# Substitutions in an antibody Fv modelled against a Bacillus RNA helicase

The target was an RNA helicase from the Bacillus cereus group, possibly a single domain of it.

Target sequence: MNNLNLKYFIRENDQYKEFKEYNSSFIGEDGVYARQLCQYLIIGGNRYKLIWNEMIDGEDVVILENEGKSTFFEDEKVNIFEDKNILEFRPYNHKKADNMPLATYIWLSGQNEVIRYLLKNAVEIEGLGQRNVHSFEINEDRKAYVIYFEPTDEDIMHFGLN

Starting Fv, numbered sequentially along each chain: VH: QVQLQQPGAELVKPGASVKLSCKASGYTFRVAAFNWVKQRPGQGLEWIGNIDQFIGRTNYNEKFKRKATLTVDTSSSTAYMQLSSLTSDDSAVYYCVRMSLVLPRSVYWGQGTLVTVSA VL: DIVMTQAAPSVSVTPGESVSISCRSSKSLSEEDFLKSLYWFLQRPGQSPQLLIYRVSKRASGVPDRFSGSGSGTAFTLRISRVEAEDVGVYYCLQSVHSTFTFGAGTKLELK

Backbone model:
Amino acid sequence: MNNLNLKYFIRENDQYKEFKEYNSSFIGEDGVYARQLCQYLIIGGNRYKLIWNEMIDGEDVVILENEGKSTFFEDEKVNIFEDKNILEFRPYNHKKADNMPLATYIWLSGQNEVIRYLLKNAVEIEGLGQRNVHSFEINEDRKAYVIYFEPTDEDIMHFGLN
Amino acid sequence: QVQLQQPGAELVKPGASVKLSCKASGYTFRVAAFNWVKQRPGQGLEWIGNIDQFIGRTNYNEKFKRKATLTVDTSSSTAYMQLSSLTSDDSAVYYCVRMSLVLPRSVYWGQGTLVTVSA
Amino acid sequence: DIVMTQAAPSVSVTPGESVSISCRSSKSLSEEDFLKSLYWFLQRPGQSPQLLIYRVSKRASGVPDRFSGSGSGTAFTLRISRVEAEDVGVYYCLQSVHSTFTFGAGTKLELK
């Protein structure tokens, strides 16, 4: 039985502060892996960027930098189920971070299925077809994963991404 | 897992400078600092300073700020300490100690370099 | 500046018995305060120091459970039960504060 520790540290002013710890006995091994595949973490109303991760003496270590308050979307989903995972698809907006409307979402029964998406440079999105991935996010406040995809010219018009 | 290689000894003259090396090998995790520690014969351990390999920041014990200069070559995981204006008080064993900046149990010591300052 | 005080320069113990080594810090430390945590090192004769305890009470890998650390605030103790000949050496406490380190003067363990 593998027992994995995942430890988050915040780098601020060139110092490292202990922040959050997970163990695979509570979130599963796939939960440890999925979190590290996401470039962004939302927790406690703040957005953190994963700037480094490595194995140190048998533990998985993640270094984060605080990027400030997270963005609220009126169309965001909140996962109230313990046995399912939600994955949102949103067009990335280089100009307006508060204008990234929900294109669609799916429910996935296992975090291994989430990881399948998080390993891809391009994903199939129901109703849109294939899109290149910009970035991945895990939102601990609402228990959801988010894929930000690169919009096409048609997406820019359809979703109003100006 | 990490091994640190230091030269065994250096013989130097008063007033000169010496540059000590410490090469890390094995799995050398990147979020780490090289610390330097002085031990005079029959005396205790004294922290000189460190250099953060990941971001390049140095921290010095005030006592050594004008004595020691710390650098690191990140591509070879090799740390250097230059000691200037040597006197007999600088004769000691100098250890390098590589430590994780985030996991305190991850501490690795070199075998030390004996510096002898002799006229 | 930070001061670490090991009041006893040496302690003597009969093999098989227990001994405690004390260390006081000039600043308050705790297990939850990683930047202010206390370490214990053993330097055996002719060897480099070796990590025994980190974060006040956590044993390093391969350190026997007869070594235990305890304490809070400014007062800390290393306890060695069933002392063996291999335990002879000098024990140093170290405190970390904001990425700077200060050693205690050391306490030599001798066998009677």
């Amino acid at each position: 039985m593998n027992n994995l520790n995942l430890k988050y540290f915040i780098r601020e002013n060139d110092q490292y502060k202990e922040f959050k710890e997970y163990n695979s006995s509570f979130i599963g091994e796939d939960g440890v892996y999925a979190r590290q595949l996401c470039q962004y973490l939302i927790i406690g109303g703040n957005r953190y960027k994963l700037i480094w991760n490595e194995m140190i003496d048998g533990e998985d270590v993640v270094i984060l930098e605080n990027e400030g308050k997270s963005t609220f979307f009126e169309d965001e989903k909140v996962n109230i189920f313990e046995d399912k995972n939600i994955l949102e698809f949103r067009p990335y907006n280089h100009k307006k971070a508060d204008n990234m409307p929900l294109a669609t979402y799916i429910w996935l029964s296992g975090q291994n299925e989430v990881i399948r998406y998080l390993l891809k440079n391009a994903v199939e999105i129901e109703g849109l077809g294939q899109r290149n991935v910009h970035s991945f996010e895990i939102n601990e406040d609402r228990k959801a994963y988010v894929i930000y995809f690169e919009p096409t010219d048609e997406d820019i018009m359809h979703f109003g991404l100006n | 897992q990490v091994q640190l290689q230091q030269p065994g000894a250096e013989l130097v003259k008063p007033g000169a400078s010496v540059k000590l090396s410490c090469k890390a090998s094995g799995y050398t995790f990147r979020v780490a600092a090289f610390n330097w520690v002085k031990q005079r014969p029959g005396q205790g351990l004294e922290w000189i300073g460190n250099i953060d390999q990941f971001i390049g920041r140095t921290n010095y014990n005030e006592k050594f700020k004008r004595k020691a200069t710390l650098t690191v070559d990140t591509s070879s995981s090799t740390a250097y300490m230059q000691l200037s204006s040597l006197t007999s008080d600088d004769s000691a064993v100098y250890y390098c100690v590589r430590m994780s900046l985030v996991l305190p149990r991850s501490v690795y010591w070199g075998q030390g370099t004996l510096v002898t300052v002799s006229a | 500046d930070i001061v670490m005080t090991q009041a006893a320069p040496s302690v003597s113990v009969t093999p098989g018995e227990s001994v405690s080594i004390s260390c006081r810090s000039s600043k308050s430390l705790s297990e939850e305060d990683f930047l202010k945590s206390l370490y214990w090192f053993l330097q055996r004769p002719g060897q480099s120091p070796q990590l025994l305890i980190y974060r006040v009470s956590k044993r390093a890998s391969g350190v026997p459970d007869r070594f235990s650390g305890s304490g809070s605030g400014t007062a800390f103790t290393l306890r060695i039960s069933r002392v063996e000949a291999e335990d002879v050496g000098v024990y140093y406490c170290l405190q970390s504060v904001h990425s700077t380190f200060t050693f205690g003067a050391g306490t030599k363990l001798e066998l009677k």

Nothing was measured in the laboratory, and all structures and outcomes were computational predictions.

## The heavy-chain loops against the target strands

Design 1 combined heavy V31L with light T100P and scored above the starting Fv. Heavy Val31 had rested against target Tyr16 and Ile63. Leucine gave up Tyr16 but kept Ile63 and reached target Trp52, Glu54 and Ile56, preserving the backbone hydrogen bond to Glu54. Light position 100 made no lasting contact as either residue. Better filling of a largely hydrophobic patch by leucine was therefore the likelier explanation, although the substitutions were not separated. Both were retained, and this design became the current lead.

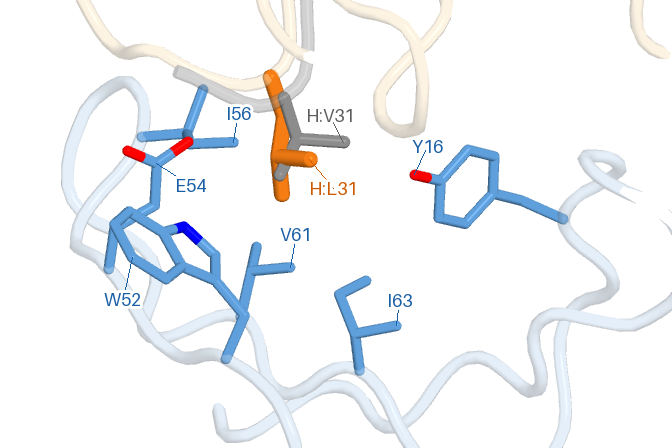
Heavy V31L, with the old side chain in gray, the new one in orange, and target Tyr16, Trp52, Glu54, Ile56, Val61 and Ile63 in blue. These views use one predicted model apiece and draw its polar contacts as dashes; some don't hold up in repeat predictions, and the text doesn't count them.

Design 2 added heavy F29Y, heavy L103K and light S37Y, and it scored above the current lead. Heavy Leu103 had lain against target Phe9, Ile56, Glu59 and Val61. Lysine kept the Ile56 contact and formed a salt bridge with Glu59, suiting a site where nonpolar and acidic groups meet. Heavy residue 29 remained on target Ile56, while nearby heavy Tyr27 stopped packing against target Met55 and gained a hydrogen bond to the backbone of target Asp57. Light residue 37 had no stable partner before or after. All three substitutions were carried forward, with their separate contributions unresolved.

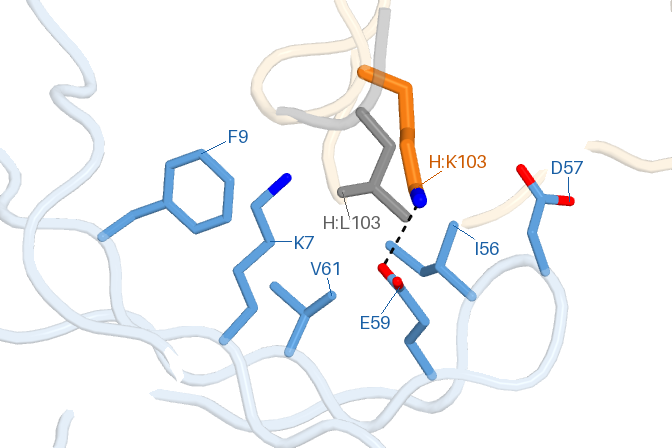
Heavy L103K among target Lys7, Phe9, Ile56, Asp57, Glu59 and Val61.

With heavy F54G, heavy V102F and light Y37W, design 3 scored far below the current lead. No reliable binding pose emerged, so only the earlier contacts could be interpreted. Heavy Phe54 had covered target Ile51 and Trp52, and heavy Val102 had fitted against target Phe9 and Val61. Glycine may have left the first site bare, and phenylalanine may have crowded the second, but no single substitution could be blamed.

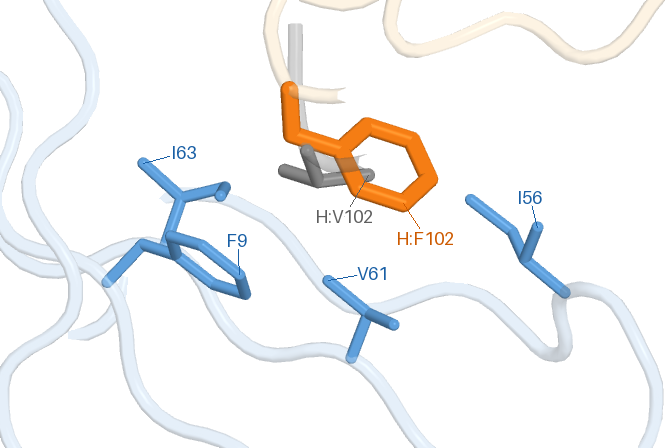
Heavy V102F beside target Phe9, Ile56, Val61 and Ile63.

Design 4, carrying heavy D52T, heavy L101G and light Y37R, scored far below the current lead. In the lead, heavy Asp52 had hydrogen-bonded to target Tyr16 and heavy Leu101 had leaned on the same residue, whereas light Tyr37 had no persistent contact. The variant could not be placed on the target with confidence. Disturbing both the polar and the nonpolar partner of Tyr16 was a plausible cause, though the new positive charge might also have mattered.

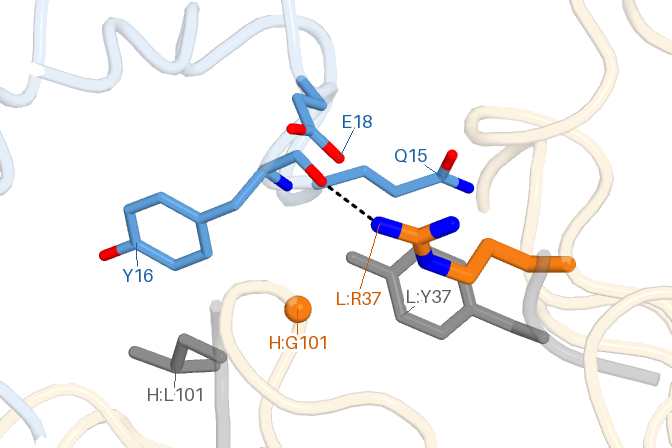
Heavy L101G and light Y37R with target Gln15, Tyr16 and Glu18.

## CDR-H1 and the strand bearing target Glu54

Heavy R30Y and light F34Y together put design 5 below the current lead. Like the arginine, heavy Tyr30 lay against target Trp52 and kept the backbone hydrogen bond to Glu54. Light Tyr34 reached target Lys17, and gains elsewhere included a salt bridge from heavy Arg105 to target Asp57. These added contacts did not explain the decline.

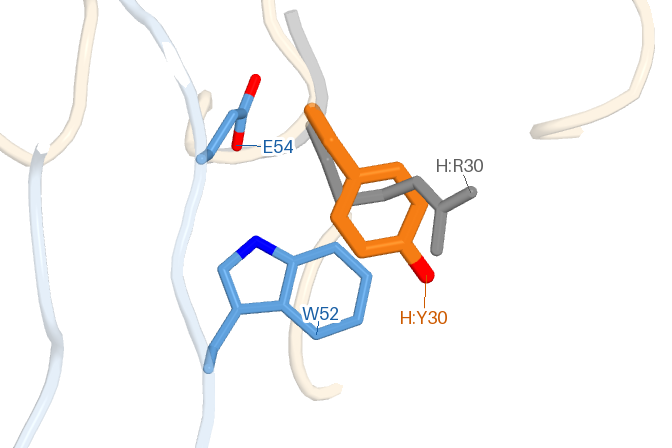
Heavy R30Y next to target Trp52 and Glu54.

Design 6 introduced heavy Y27R and heavy L31D and scored far below the current lead. Its pose was too uncertain to interpret. Heavy Tyr27 had bonded to the backbone of target Asp57, and heavy Leu31 had sat among target Trp52, Ile56 and Ile63. Burying a carboxylate among those nonpolar side chains would be expected to weaken binding, although replacing the tyrosine could also have contributed.

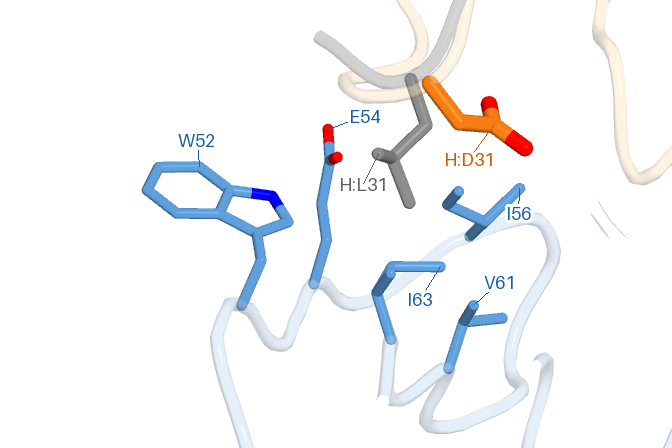
Heavy L31D, with the variant laid onto the earlier design's pose, among target Trp52, Glu54, Ile56, Val61 and Ile63.

When heavy L31A was paired with heavy K103F, design 7 scored far below the current lead. It too lacked a dependable pose. Alanine was probably too short to fill the space that leucine had occupied, and phenylalanine could not reproduce the lysine's salt bridge with target Glu59. This comparison alone could not apportion the loss.

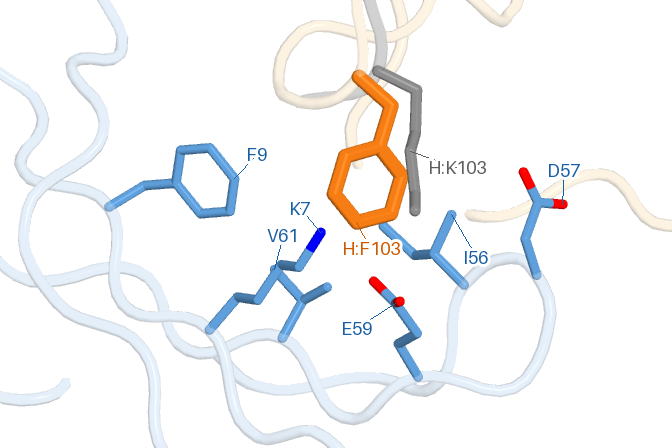
Heavy K103F with target Lys7, Phe9, Ile56, Asp57, Glu59 and Val61.

## CDR-H2 and the neighbouring CDR-H1

The single substitution heavy R57K lifted design 8 above the current lead. Arginine had formed a salt bridge with target Asp14 but had also brought its positive charge close to target Arg11. Lysine preserved the packing and the salt bridge at Asp14 without that close approach, which suggested that relief of repulsion produced the gain. This design became the current lead.

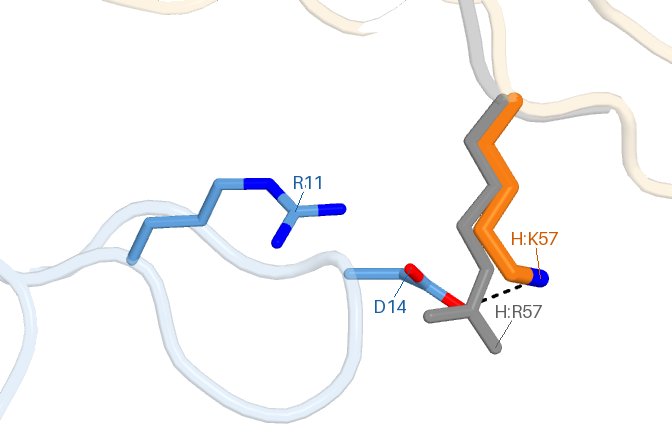
Heavy R57K near target Arg11 and Asp14.

Design 9, with heavy F54L and light E31D, scored about level with the current lead. Heavy Phe54 had spanned target Tyr16, Ile51 and Trp52, whereas leucine touched only Trp52, and heavy Val102 also lost target Val61. Light residue 31 had no regular contact in either form. The wider reach of the ring thus appeared dispensable, but neither substitution was adopted.

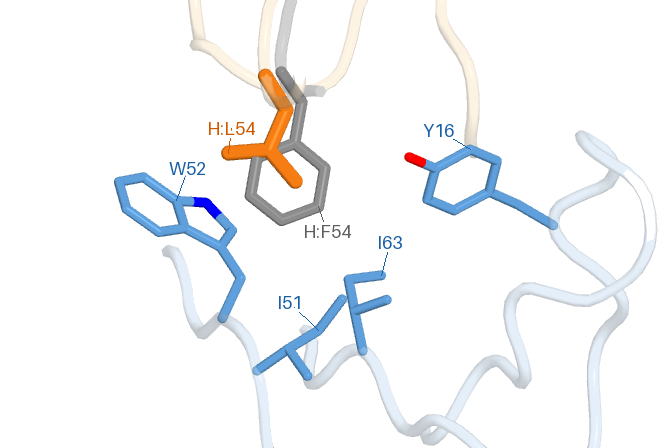
Heavy F54L beside target Tyr16, Ile51, Trp52 and Ile63.

The reversion heavy Y29F, made alone in design 10, scored far below the current lead. Either ring rested on target Ile56, yet without the hydroxyl, heavy Tyr27 lost its hydrogen bond to the backbone of target Asp57 and heavy Lys103 lost its contact with that residue. Because the same hydrogen bond had appeared when Tyr29 entered in design 2, the tyrosine probably acted indirectly, by positioning its neighbours against Asp57.

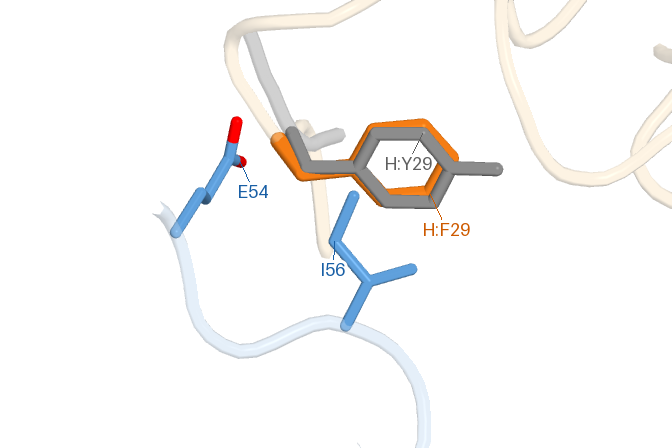
Heavy Y29F with target Glu54 and Ile56.

## The light-chain margin and heavy position 54

Design 11 carried light E31D alone and scored on a par with the current lead. Neither acidic side chain engaged the target consistently, so shortening it had little to alter. This also made it unlikely that E31D had masked a cost of heavy F54L in design 9.

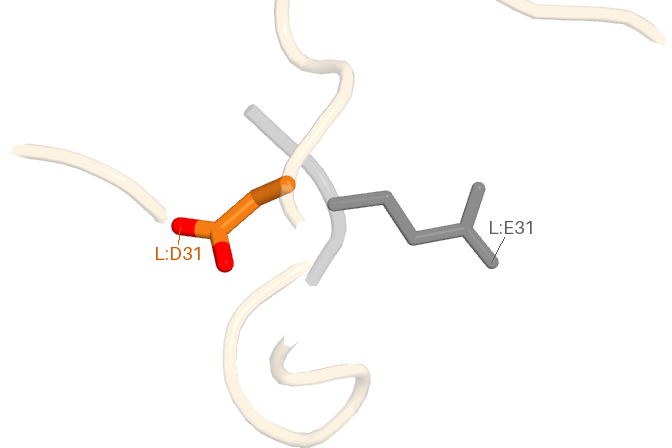
Light E31D, with no target residue close enough to be drawn.

Heavy F54L returned alongside light S96T in design 12, which roughly matched the current lead. Leucine again kept target Trp52 while giving up Tyr16 and Ile51, and light residue 96 only grazed target Gln15 as serine or threonine. The result supported the view that a smaller hydrophobic side chain sufficed at heavy position 54.

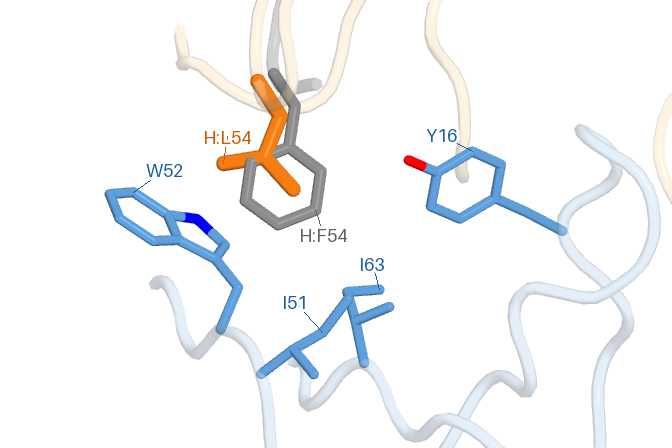
Heavy F54L shown with target Tyr16, Ile51, Trp52 and Ile63.

Light K58N left design 13 scoring about the same as the current lead. Neither lysine nor asparagine held a contact with the target, so this CDR-L2 charge seemed to contribute little.

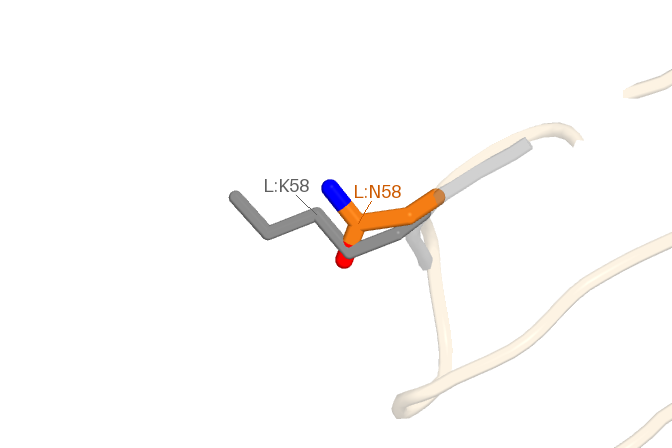
Light K58N, with no target residue within drawing distance.

Design 14 made the substitution light F34M and scored neither clearly above nor below the current lead. Phenylalanine had rested against target Gln15, and methionine did not maintain that contact, which was evidently of little weight. The current lead remained design 8.

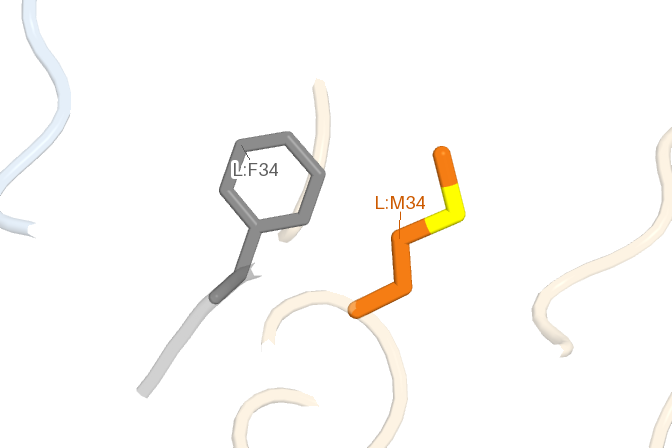
Light F34M, with the old binder laid onto the new pose and no target residue near enough to show.

## CDR-H3 and CDR-H2 at the charged edges

In design 15, heavy K103F on its own scored below the current lead. Lysine had touched target Ile56 and Asp57 and paired with Glu59, despite lying near the like charge of target Lys7. Phenylalanine packed against target Lys7, Ile56 and Val61, but this apparently did not compensate for losing the acidic partners. The drop was smaller than in design 7, suggesting that heavy L31A had added to that loss, although the two backgrounds differed at heavy position 57.

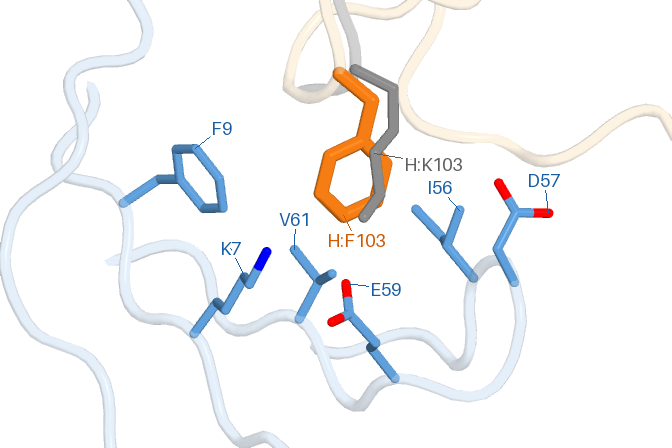
Heavy K103F among target Lys7, Phe9, Ile56, Asp57, Glu59 and Val61.

Design 16 combined heavy F54L, I55S and S106N and scored far below the current lead. Heavy Leu54 again retained only target Trp52, and heavy Ser55 lost the contact that isoleucine had made with target Arg11. Heavy Asn106 gained a hydrogen bond to target Asp57, while heavy Lys103 ceased to touch that residue. Since F54L had been tolerated earlier, I55S, S106N or the combination was the more probable cause.

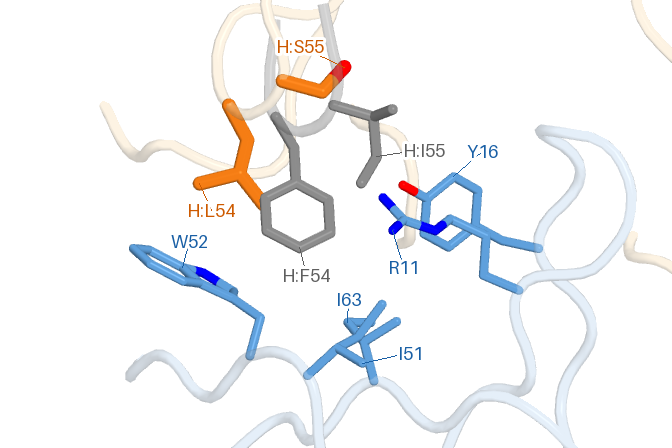
Heavy F54L and I55S with target Arg11, Tyr16, Ile51, Trp52 and Ile63.

## The interface as a whole

Design 8 was the best overall and scored far above the starting Fv, with a moderately confident predicted interface. It carried heavy F29Y, V31L, R57K and L103K, together with light S37Y and T100P.

Final sequence: VH: QVQLQQPGAELVKPGASVKLSCKASGYTYRLAAFNWVKQRPGQGLEWIGNIDQFIGKTNYNEKFKRKATLTVDTSSSTAYMQLSSLTSDDSAVYYCVRMSLVKPRSVYWGQGTLVTVSA VL: DIVMTQAAPSVSVTPGESVSISCRSSKSLSEEDFLKYLYWFLQRPGQSPQLLIYRVSKRASGVPDRFSGSGSGTAFTLRISRVEAEDVGVYYCLQSVHSPFTFGAGTKLELK

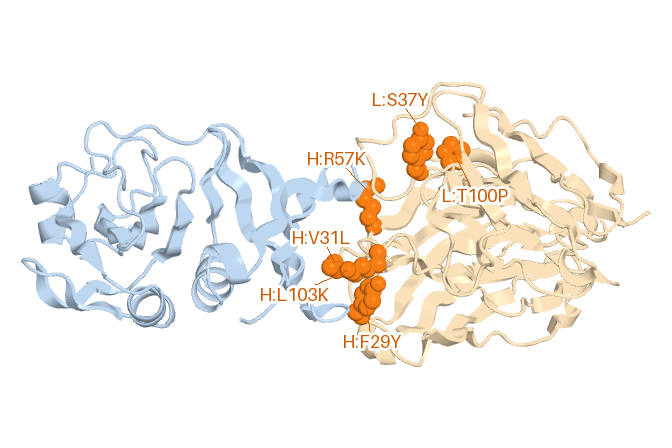
The final complex, with the target in pale blue, the binder in pale orange and the side chains that differ from the start as orange spheres.

The predictions favored an interface carried by the heavy chain, with a hydrophobic centre and charged edges. Single substitutions supported heavy Tyr29 over phenylalanine beside target Ile56, heavy Lys57 over arginine at target Asp14, and heavy Lys103 over phenylalanine at target Glu59. Combined substitutions pointed, less directly, to a leucine-sized nonpolar side chain at heavy position 31, against target Trp52, Ile56 and Ile63. They also argued for keeping heavy Tyr27, Arg30, Asp52, Ile55, Leu101 and Val102. Heavy position 54 accepted phenylalanine or leucine against target Trp52, and light-chain substitutions tested alone made little difference.

The predictions disfavored removing the hydroxyl of heavy Tyr29 or trading the salt bridge of heavy Lys103 for aromatic packing. Designs with aspartate or alanine at heavy position 31, glycine at heavy 54 or 101, or phenylalanine at heavy 102 also fared poorly, though each carried other substitutions as well.